# Side-chain swaps in a minibinder against a bacterial UPF0033 protein

The starting design is a 63-residue minibinder that rests its first and third helices against a mostly helical face of a bacterial UPF0033 domain-containing protein.

Target sequence (possibly one domain of the protein): MNTVLDKDVLEESERKFRAQEVDKELNLKGKVCPYTFIESMLALEDMEIGDVLRVIVDYPPAVCDVPKSLKNEGYEILDVRPVNETDWAILVKNTEFK

Starting binder: PPPPPVLLSRESEELLKKLFRKRLKRKGKEELIDEAYEILRSMYESGRATFAEAFEAVKKLLQ

Folding the sequences together gives this model.
């Protein structure tokens, strides 16, 4: 999305980010694909069904590619939102899958 | 940041084999880890498939 983020929209997103309850956070700032996907999958493999993983990325293609790939694997994407001007949070539920 | 190189790094290889180990162990097929990695690498590094497509193809082959 090429939409310029309004300051008020970013502040609201930051508030929602801080309010998120997660079981594990994975910091992937500085990482690119396919590393971002592989690390996310590894983290989910070690988590209980129903646990929530929050993945932090700052690589723009990963903002779309990681949720898309995780959905394809059967995980549930709960939220994708900016944390600040450069960083994004992807919230993933470790659902039962095939 | 610039787009990543097409080739899989040694670090990516180690992580992928770890992921395959966890998944294949659950299926009783742990002996196929190296083959799973090599198939994925071949498809991905040849440029014929995206990583996601190669990963899905390997999953189907190892059912």
């Amino acid at each position: 999305m090429n939409t310029v983020l309004d300051k008020d929209v970013l502040e609201e997103s930051e508030r929602k980010f801080r309010a998120q309850e997660v079981d594990k956070e994975l910091n992937l700032k500085g990482k690119v694909c396919p590393y971002t996907f592989i690390e996310s999958m590894l983290a989910l493999e070690d988590m209980e069904i129903g646990d929530v993983l929050r993945v932090i990325v700052d690589y723009p293609p990963a903002v779309c590619d990681v949720p898309k790939s995780l959905k394809n694997e059967g995980y549930e994407i709960l939220d994708v939102r900016p944390v600040n001007e450069t960083d994004w949070a992807i919230l993933v539920k470790n659902t039962e899958f095939k | 940041p610039p787009p990543p190189p097409v080739l899989l790094s040694r670090e990516s290889e180690e992580l992928l084999k770890k992921l395959f180990r966890k998944r294949l162990k659950r299926k009783g097929k742990e002996e196929l880890i190296d083959e799973a990695y090599e198939i994925l690498r071949s498809m991905y590094e040849s440029g014929r498939a995206t990583f996601a497509e190669a990963f899905e193809a390997v999953k189907k082959l190892l059912q």

On the binder's first helix, Leu15, Leu16 and Leu19 cover a hydrophobic strip formed by target Tyr35, Ile38, Met41 and Leu42. Further along, binder Lys22, Arg23 and Arg26 meet the acidic target residues Glu45, Asp46 and Glu73. The third helix sets Phe51 and Phe55 around target Phe37.

All structures and effects on binding described here come from computer prediction, not from laboratory measurement. Every swap is in the binder, and each trial is built on and compared with the running best, initially the starting design.

## 1. p.Arg23Glu and p.Phe51Trp

With p.Arg23Glu and p.Phe51Trp, the design is expected to be a much weaker binder. Binder Arg23 forms salt bridges with target Glu45 and Glu73, while Phe51 lies against target Pro34, Phe37 and Ile38. The variant cannot be placed reliably on the target. Glutamate would put negative charge among acids, and tryptophan may crowd the hydrophobic patch, but the trial cannot separate these effects.

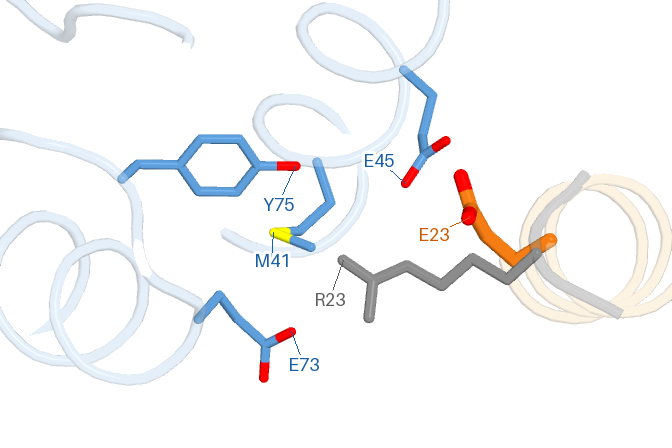
The p.Arg23Glu variant overlaid on the earlier pose near target Met41, Glu45, Glu73 and Tyr75, with the old side chain gray, the new one orange and target residues blue. Here and below, any dashes link polar atoms that lie close in one sampled model; the text follows the consensus of the predictions, so the two can differ.

## 2. p.Lys18Arg

After p.Lys18Arg, predicted affinity is about the same. Both side chains lean on target Leu42. Each has a flexible stem and a positive tip, so they plausibly do the same job. The swap is not kept.

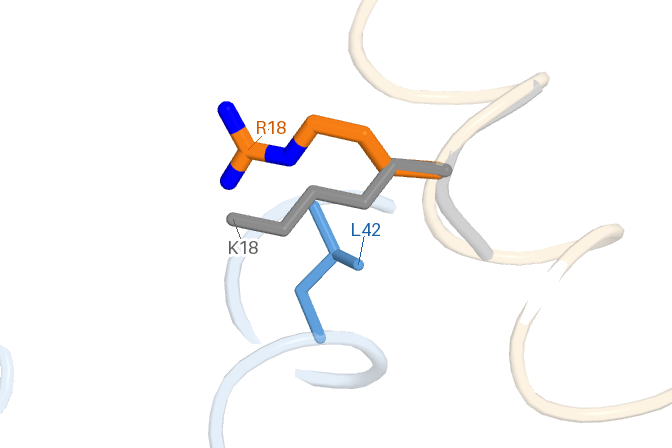
Binder p.Lys18Arg beside target Leu42.

## 3. p.Lys59His

The p.Lys59His variant comes out level in the prediction. Binder Lys59 touches target Glu73 and forms a salt bridge with it, whereas the shorter, mostly neutral histidine touches target Lys98. Elsewhere, binder Ser9 and Ser12 gain hydrogen bonds to target Tyr35, and Leu15 loses target Ile38. Either the salt bridge contributes little or the new contacts offset its loss. The running best is unchanged.

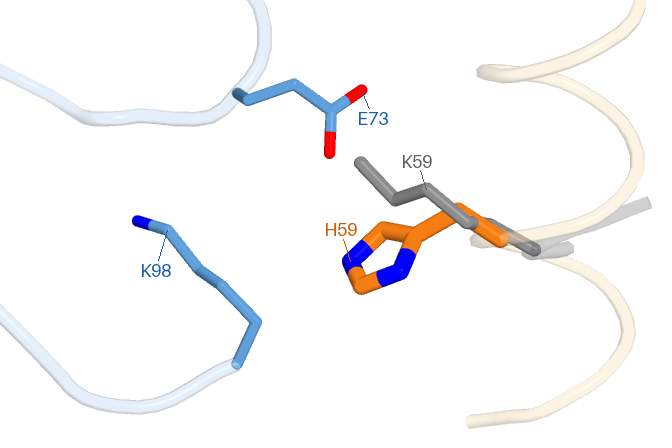
Binder p.Lys59His with target Glu73 and Lys98.

## 4. p.Pro1Leu and p.Glu56Asn

Combining p.Pro1Leu with p.Glu56Asn leaves predicted affinity essentially unchanged. Binder Pro1 touches target Tyr59, and Glu56 sits near the like charge of target Glu73. Neither replacement keeps a consistent contact, though binder Ser9 and Ser12 again hydrogen-bond to target Tyr35. Removing a repulsion might balance losing a contact, or both may be minor. Neither swap is carried forward.

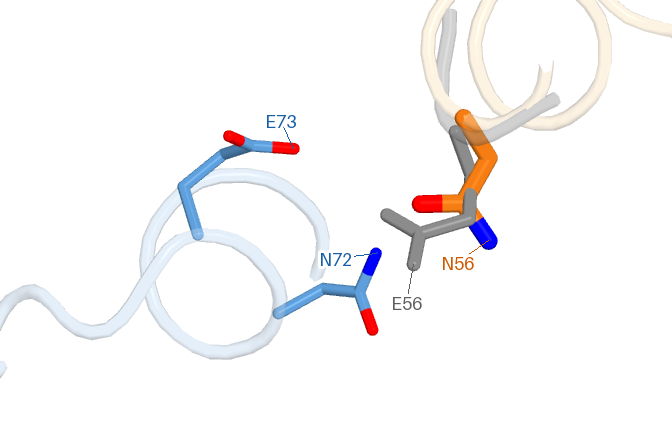
Binder p.Glu56Asn near target Asn72 and Glu73.

## 5. p.Lys18Trp

On its own, p.Lys18Trp falls far behind in the prediction. Lysine rests on target Leu42, but with tryptophan no dependable binding arrangement emerges. Since arginine is tolerated, the site may need a slim side chain, a positive charge near the target's acids, or both.

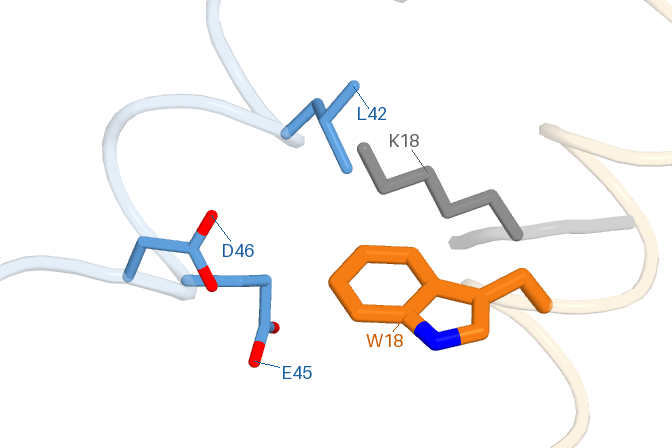
Binder p.Lys18Trp with target Leu42, Glu45 and Asp46.

## 6. p.Glu11Gln and p.Leu19Met

Predicted affinity is much lower with p.Glu11Gln and p.Leu19Met. Binder Glu11 lies against target Tyr35 and hydrogen-bonds to it, and Leu19 nestles among target Met41, Leu42 and Glu45. The variant's position is too uncertain to read new contacts. Both swaps look conservative, yet glutamine removes a charge and methionine trades a branched tip for a flexible chain. Either could be responsible.

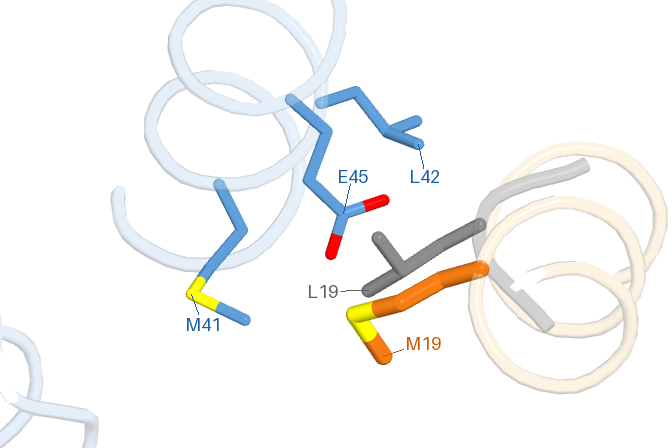
Binder p.Leu19Met with target Met41, Leu42 and Glu45.

## 7. p.Arg23Met and p.Phe55Tyr

The design carrying p.Arg23Met and p.Phe55Tyr is expected to be a weaker binder. Methionine gives up the salt bridges to target Glu45 and Glu73 and finds no lasting partner. Tyrosine keeps the ring's contacts with target Phe37 and Glu73 and adds target Met41, while binder Lys59 stops packing against target Glu73. Lost charge pairing is a plausible cause, although the added hydroxyl could also carry a cost.

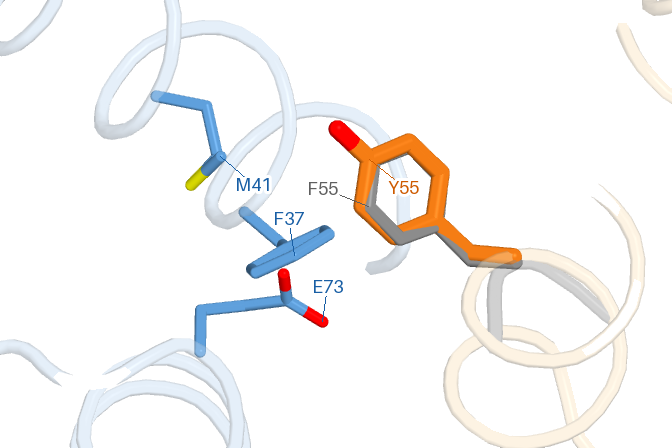
Binder p.Phe55Tyr with target Phe37, Met41 and Glu73.

## 8. p.Lys22Glu and p.Phe51Lys

Together, p.Lys22Glu and p.Phe51Lys come out far behind in the prediction. Binder Lys22 runs along target Leu42 and Glu45 and pairs with target Asp46, while Phe51 covers target Pro34, Phe37 and Ile38. No trustworthy complex is found for the variant. Both swaps look mismatched, since one aims an acid at acids and the other puts charge on a greasy surface.

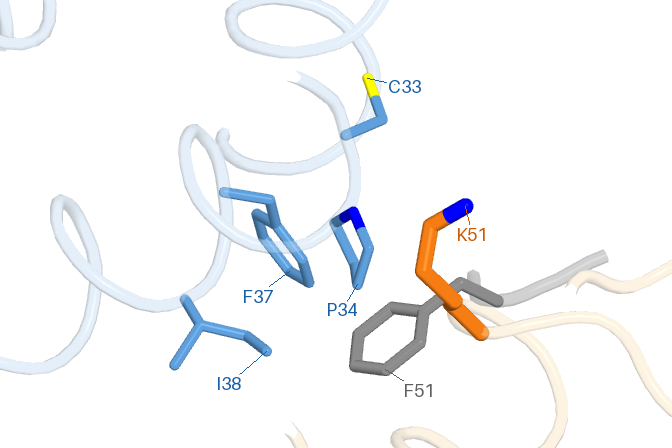
Binder p.Phe51Lys with target Cys33, Pro34, Phe37 and Ile38.

## 9. p.Glu11Trp

With p.Glu11Trp, predicted affinity is lower. Tryptophan still touches target Tyr35 but lacks glutamate's hydrogen bond to it. Binder Ser12 gains contact with that tyrosine, while Leu15 loses it. The large ring may disturb how the helix sits, and it apparently does not make up for the missing carboxylate.

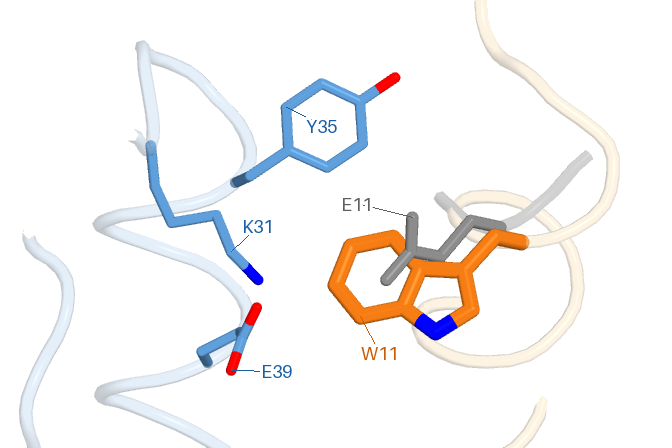
Binder p.Glu11Trp with target Lys31, Tyr35 and Glu39.

## 10. p.Lys18His and p.Arg23Val

Introducing p.Lys18His and p.Arg23Val gives what is expected to be a far weaker binder. Histidine retains the contact with target Leu42, but valine only grazes target Glu45, and arginine's salt bridges disappear. Binder Leu15 loses target Glu39 and Leu19 loses target Glu45, although Ser9 gains a hydrogen bond to target Tyr35. Both swaps remove positive charge near an acidic surface, so both may contribute.

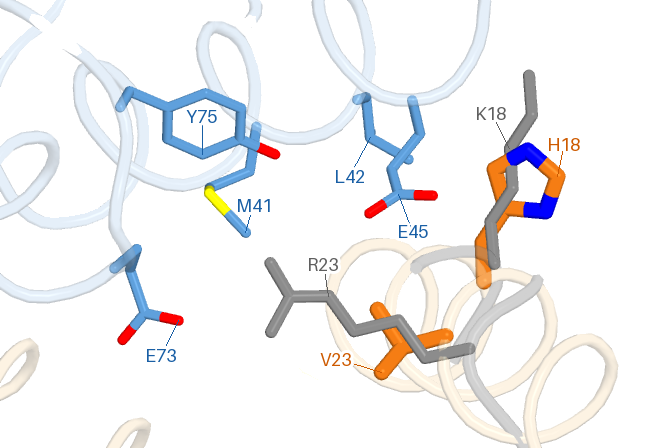
Binder p.Lys18His and p.Arg23Val with target Leu42, Glu45 and Glu73.

## 11. p.Arg26Leu and p.Phe55Ala

The pair p.Arg26Leu and p.Phe55Ala trails by a wide margin in the prediction. Binder Arg26 supplies a salt bridge to target Glu45, and Phe55 rests on target Phe37 and Glu73. The variant has no well-defined placement. Leucine cannot pair with an acid, and alanine probably leaves a gap, so two separate supports may fail at once.

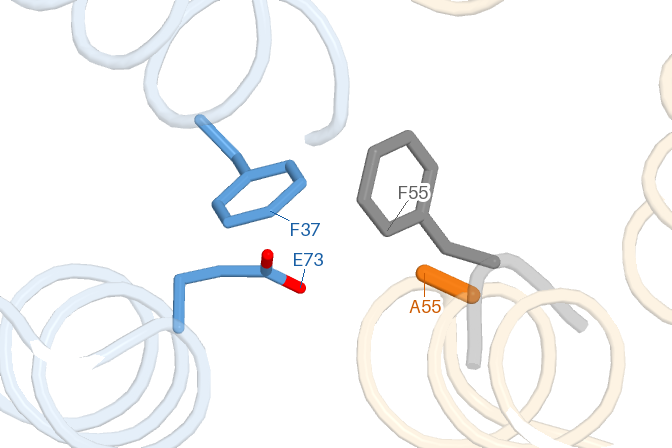
Binder p.Phe55Ala with target Phe37 and Glu73.

## 12. p.Leu15Trp and p.Lys22Arg

For p.Leu15Trp with p.Lys22Arg, predicted affinity drops steeply. Binder Leu15 is surrounded by target Tyr35, Ile38, Glu39 and Leu42, and Lys22 pairs with target Asp46. The new contacts cannot be established with confidence. Crowding by tryptophan is an appealing explanation because arginine preserves the charge, but neither swap is tested alone.

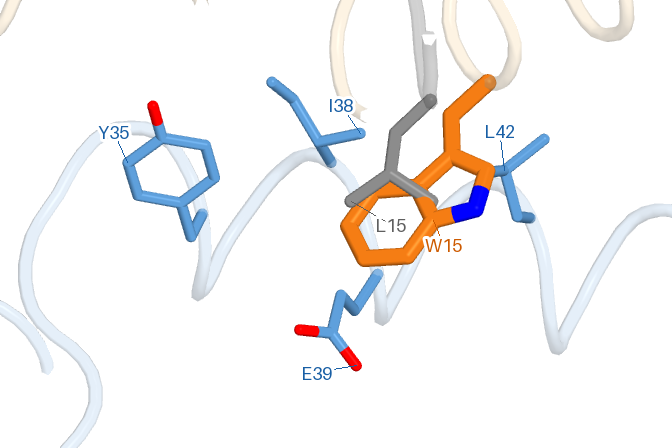
Binder p.Leu15Trp with target Tyr35, Ile38, Glu39 and Leu42.

## 13. p.Arg23Lys and p.Arg26Tyr

The variant with p.Arg23Lys and p.Arg26Tyr comes out behind in the prediction. Lysine keeps the salt bridge to target Glu73, touches target Met41 and Glu45, and hydrogen-bonds to target Tyr75. Tyrosine makes no persistent contact, so neither position now forms a salt bridge with target Glu45.

Binder Ser9 and Ser12 pick up target Tyr35, while Leu15 loses target Tyr35, Ile38 and Glu39. This suggests that changes at the charged end can unsettle packing further along the helix.

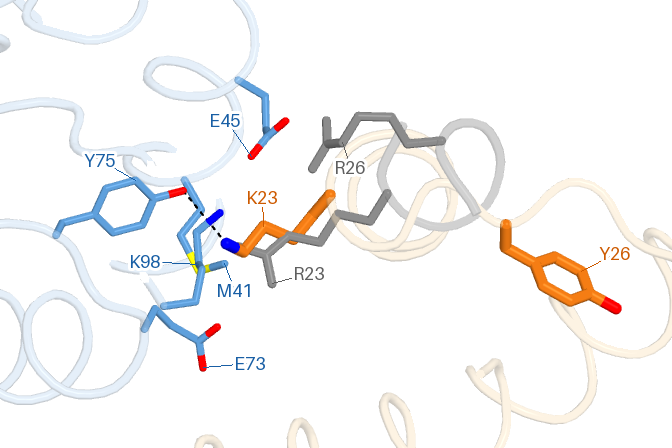
Binder p.Arg23Lys and p.Arg26Tyr with target Met41, Glu45, Glu73, Tyr75 and Lys98.

## 14. p.Arg10Pro

With p.Arg10Pro, the design is expected to be a stronger binder. Neither residue holds a regular contact with the target, and binder Phe55 actually loses target Phe37, so the contacts do not explain the gain. Position 10 lies at the start of the first helix, where proline is often well accommodated and may steady the backbone. This variant becomes the running best.

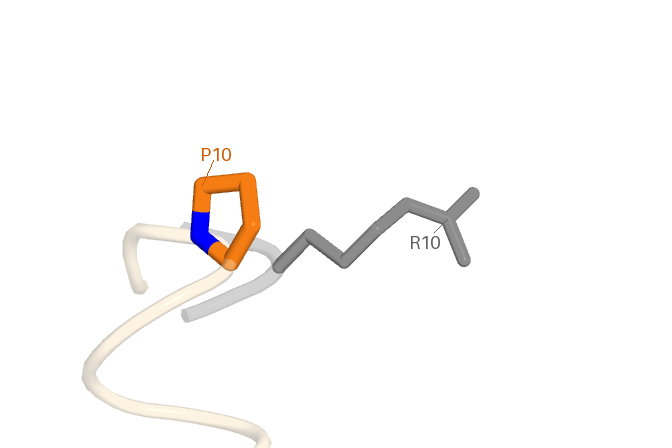
Binder p.Arg10Pro, with no target residue close enough to draw.

## 15. p.Leu19Ile

After p.Leu19Ile, predicted affinity is far lower. Leucine reaches target Met41, Leu42 and Glu45, but isoleucine reaches only the methionine. Binder Glu11 and Leu15 stop packing against target Tyr35, and Leu15 also loses target Glu39, while Leu7 gains a backbone hydrogen bond to that tyrosine. Isoleucine is the same size as leucine but branches closer to the backbone, so shape appears to matter here beyond hydrophobicity.

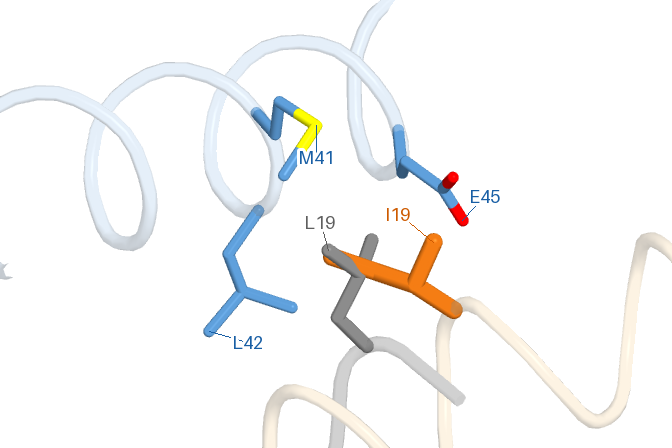
Binder p.Leu19Ile with target Met41, Leu42 and Glu45.

## 16. p.Lys18Arg and p.Leu19Phe

Pairing p.Lys18Arg with p.Leu19Phe puts the design far behind in the prediction. Both original residues touch target Leu42, and the variant yields no credible docking geometry. Arginine alone was neutral in the starting design, which points toward phenylalanine. Its ring may not fit a space that seems closely matched to leucine.

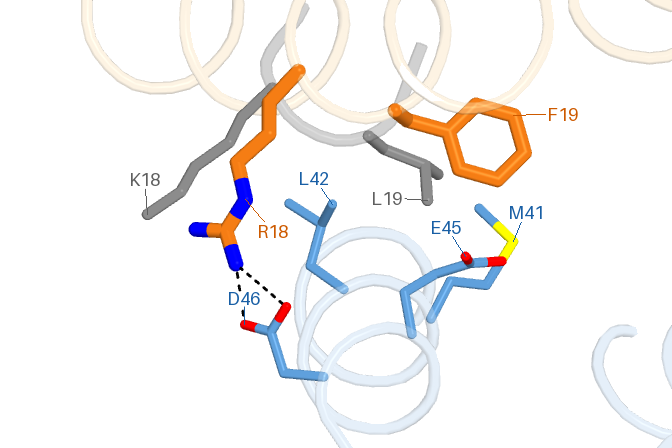
Binder p.Lys18Arg and p.Leu19Phe with target Met41, Leu42, Glu45 and Asp46.

## 17. p.Ser12Met and p.Lys18Arg

Predicted affinity is higher with p.Ser12Met and p.Lys18Arg. Serine only brushes target Tyr35 and Ile38, whereas methionine settles against both and reaches target Pro34. Arg18 stays on target Leu42. Binder Ser9 and Arg23 gain hydrogen bonds to target Tyr35 and Tyr75, respectively, and Arg26 gains contact with target Phe97. Meanwhile, binder Tyr44 loses target Pro34 and Phe51 loses target Phe37.

Given the neutral result for p.Lys18Arg alone, methionine filling out the hydrophobic patch is the likelier cause, though that comparison predates Pro10. Both swaps join the running best.

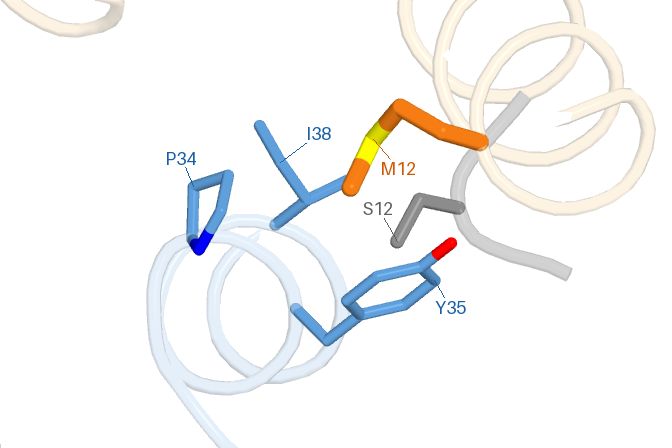
Binder p.Ser12Met with target Pro34, Tyr35 and Ile38.

## 18. p.Glu45Gln

The p.Glu45Gln variant is expected to be a much weaker binder. This is the binder's own Glu45, on its second helix, and neither it nor glutamine stays in contact with the target. Binder Phe51 regains target Phe37, Arg23 loses target Lys98, and Phe55 loses target Ile38. These shifts do not readily explain so large a drop, which may reflect an effect on the binder's own structure.

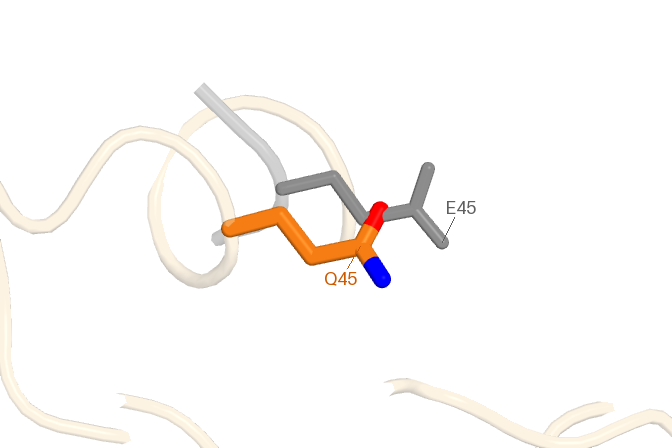
Binder p.Glu45Gln, with no target residue near enough to show.

## The overall best design

The best design comes from trial 17 and carries p.Arg10Pro, p.Ser12Met and p.Lys18Arg. Its predicted affinity is far higher than the starting design's, and its interface is modelled with confidence.

Final binder: PPPPPVLLSPEMEELLKRLFRKRLKRKGKEELIDEAYEILRSMYESGRATFAEAFEAVKKLLQ

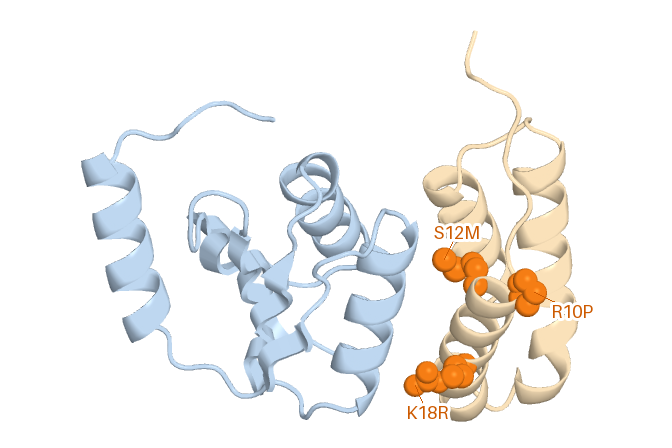
The final complex, with the target pale blue, the binder pale orange and side chains that differ from the start shown as orange spheres.

## What this target wants from a binder

The predictions favor closely fitted hydrophobic side chains over target Pro34, Tyr35, Phe37, Ile38, Met41 and Leu42. Binder Met12, Leu15, Leu16, Leu19, Phe51 and Phe55 provide them. The clearest preference is for leucine at 19, while the evidence at 15, 51 and 55 comes only from paired swaps, and 16 is untested.

Against target Glu45, Asp46 and Glu73, they favor long, positive side chains: binder Lys22, Arg23 and Arg26, again judged from paired swaps. Binder position 18 accepts lysine or arginine, and Lys59 appears more dispensable. The predictions also favor keeping binder Glu11 beside target Tyr35 and, away from the interface, Pro10 and the binder's Glu45.

They disfavor tryptophan at binder positions 11 and 18, reshaping Leu19, and designs that remove or reverse the positive charges at 22, 23 and 26.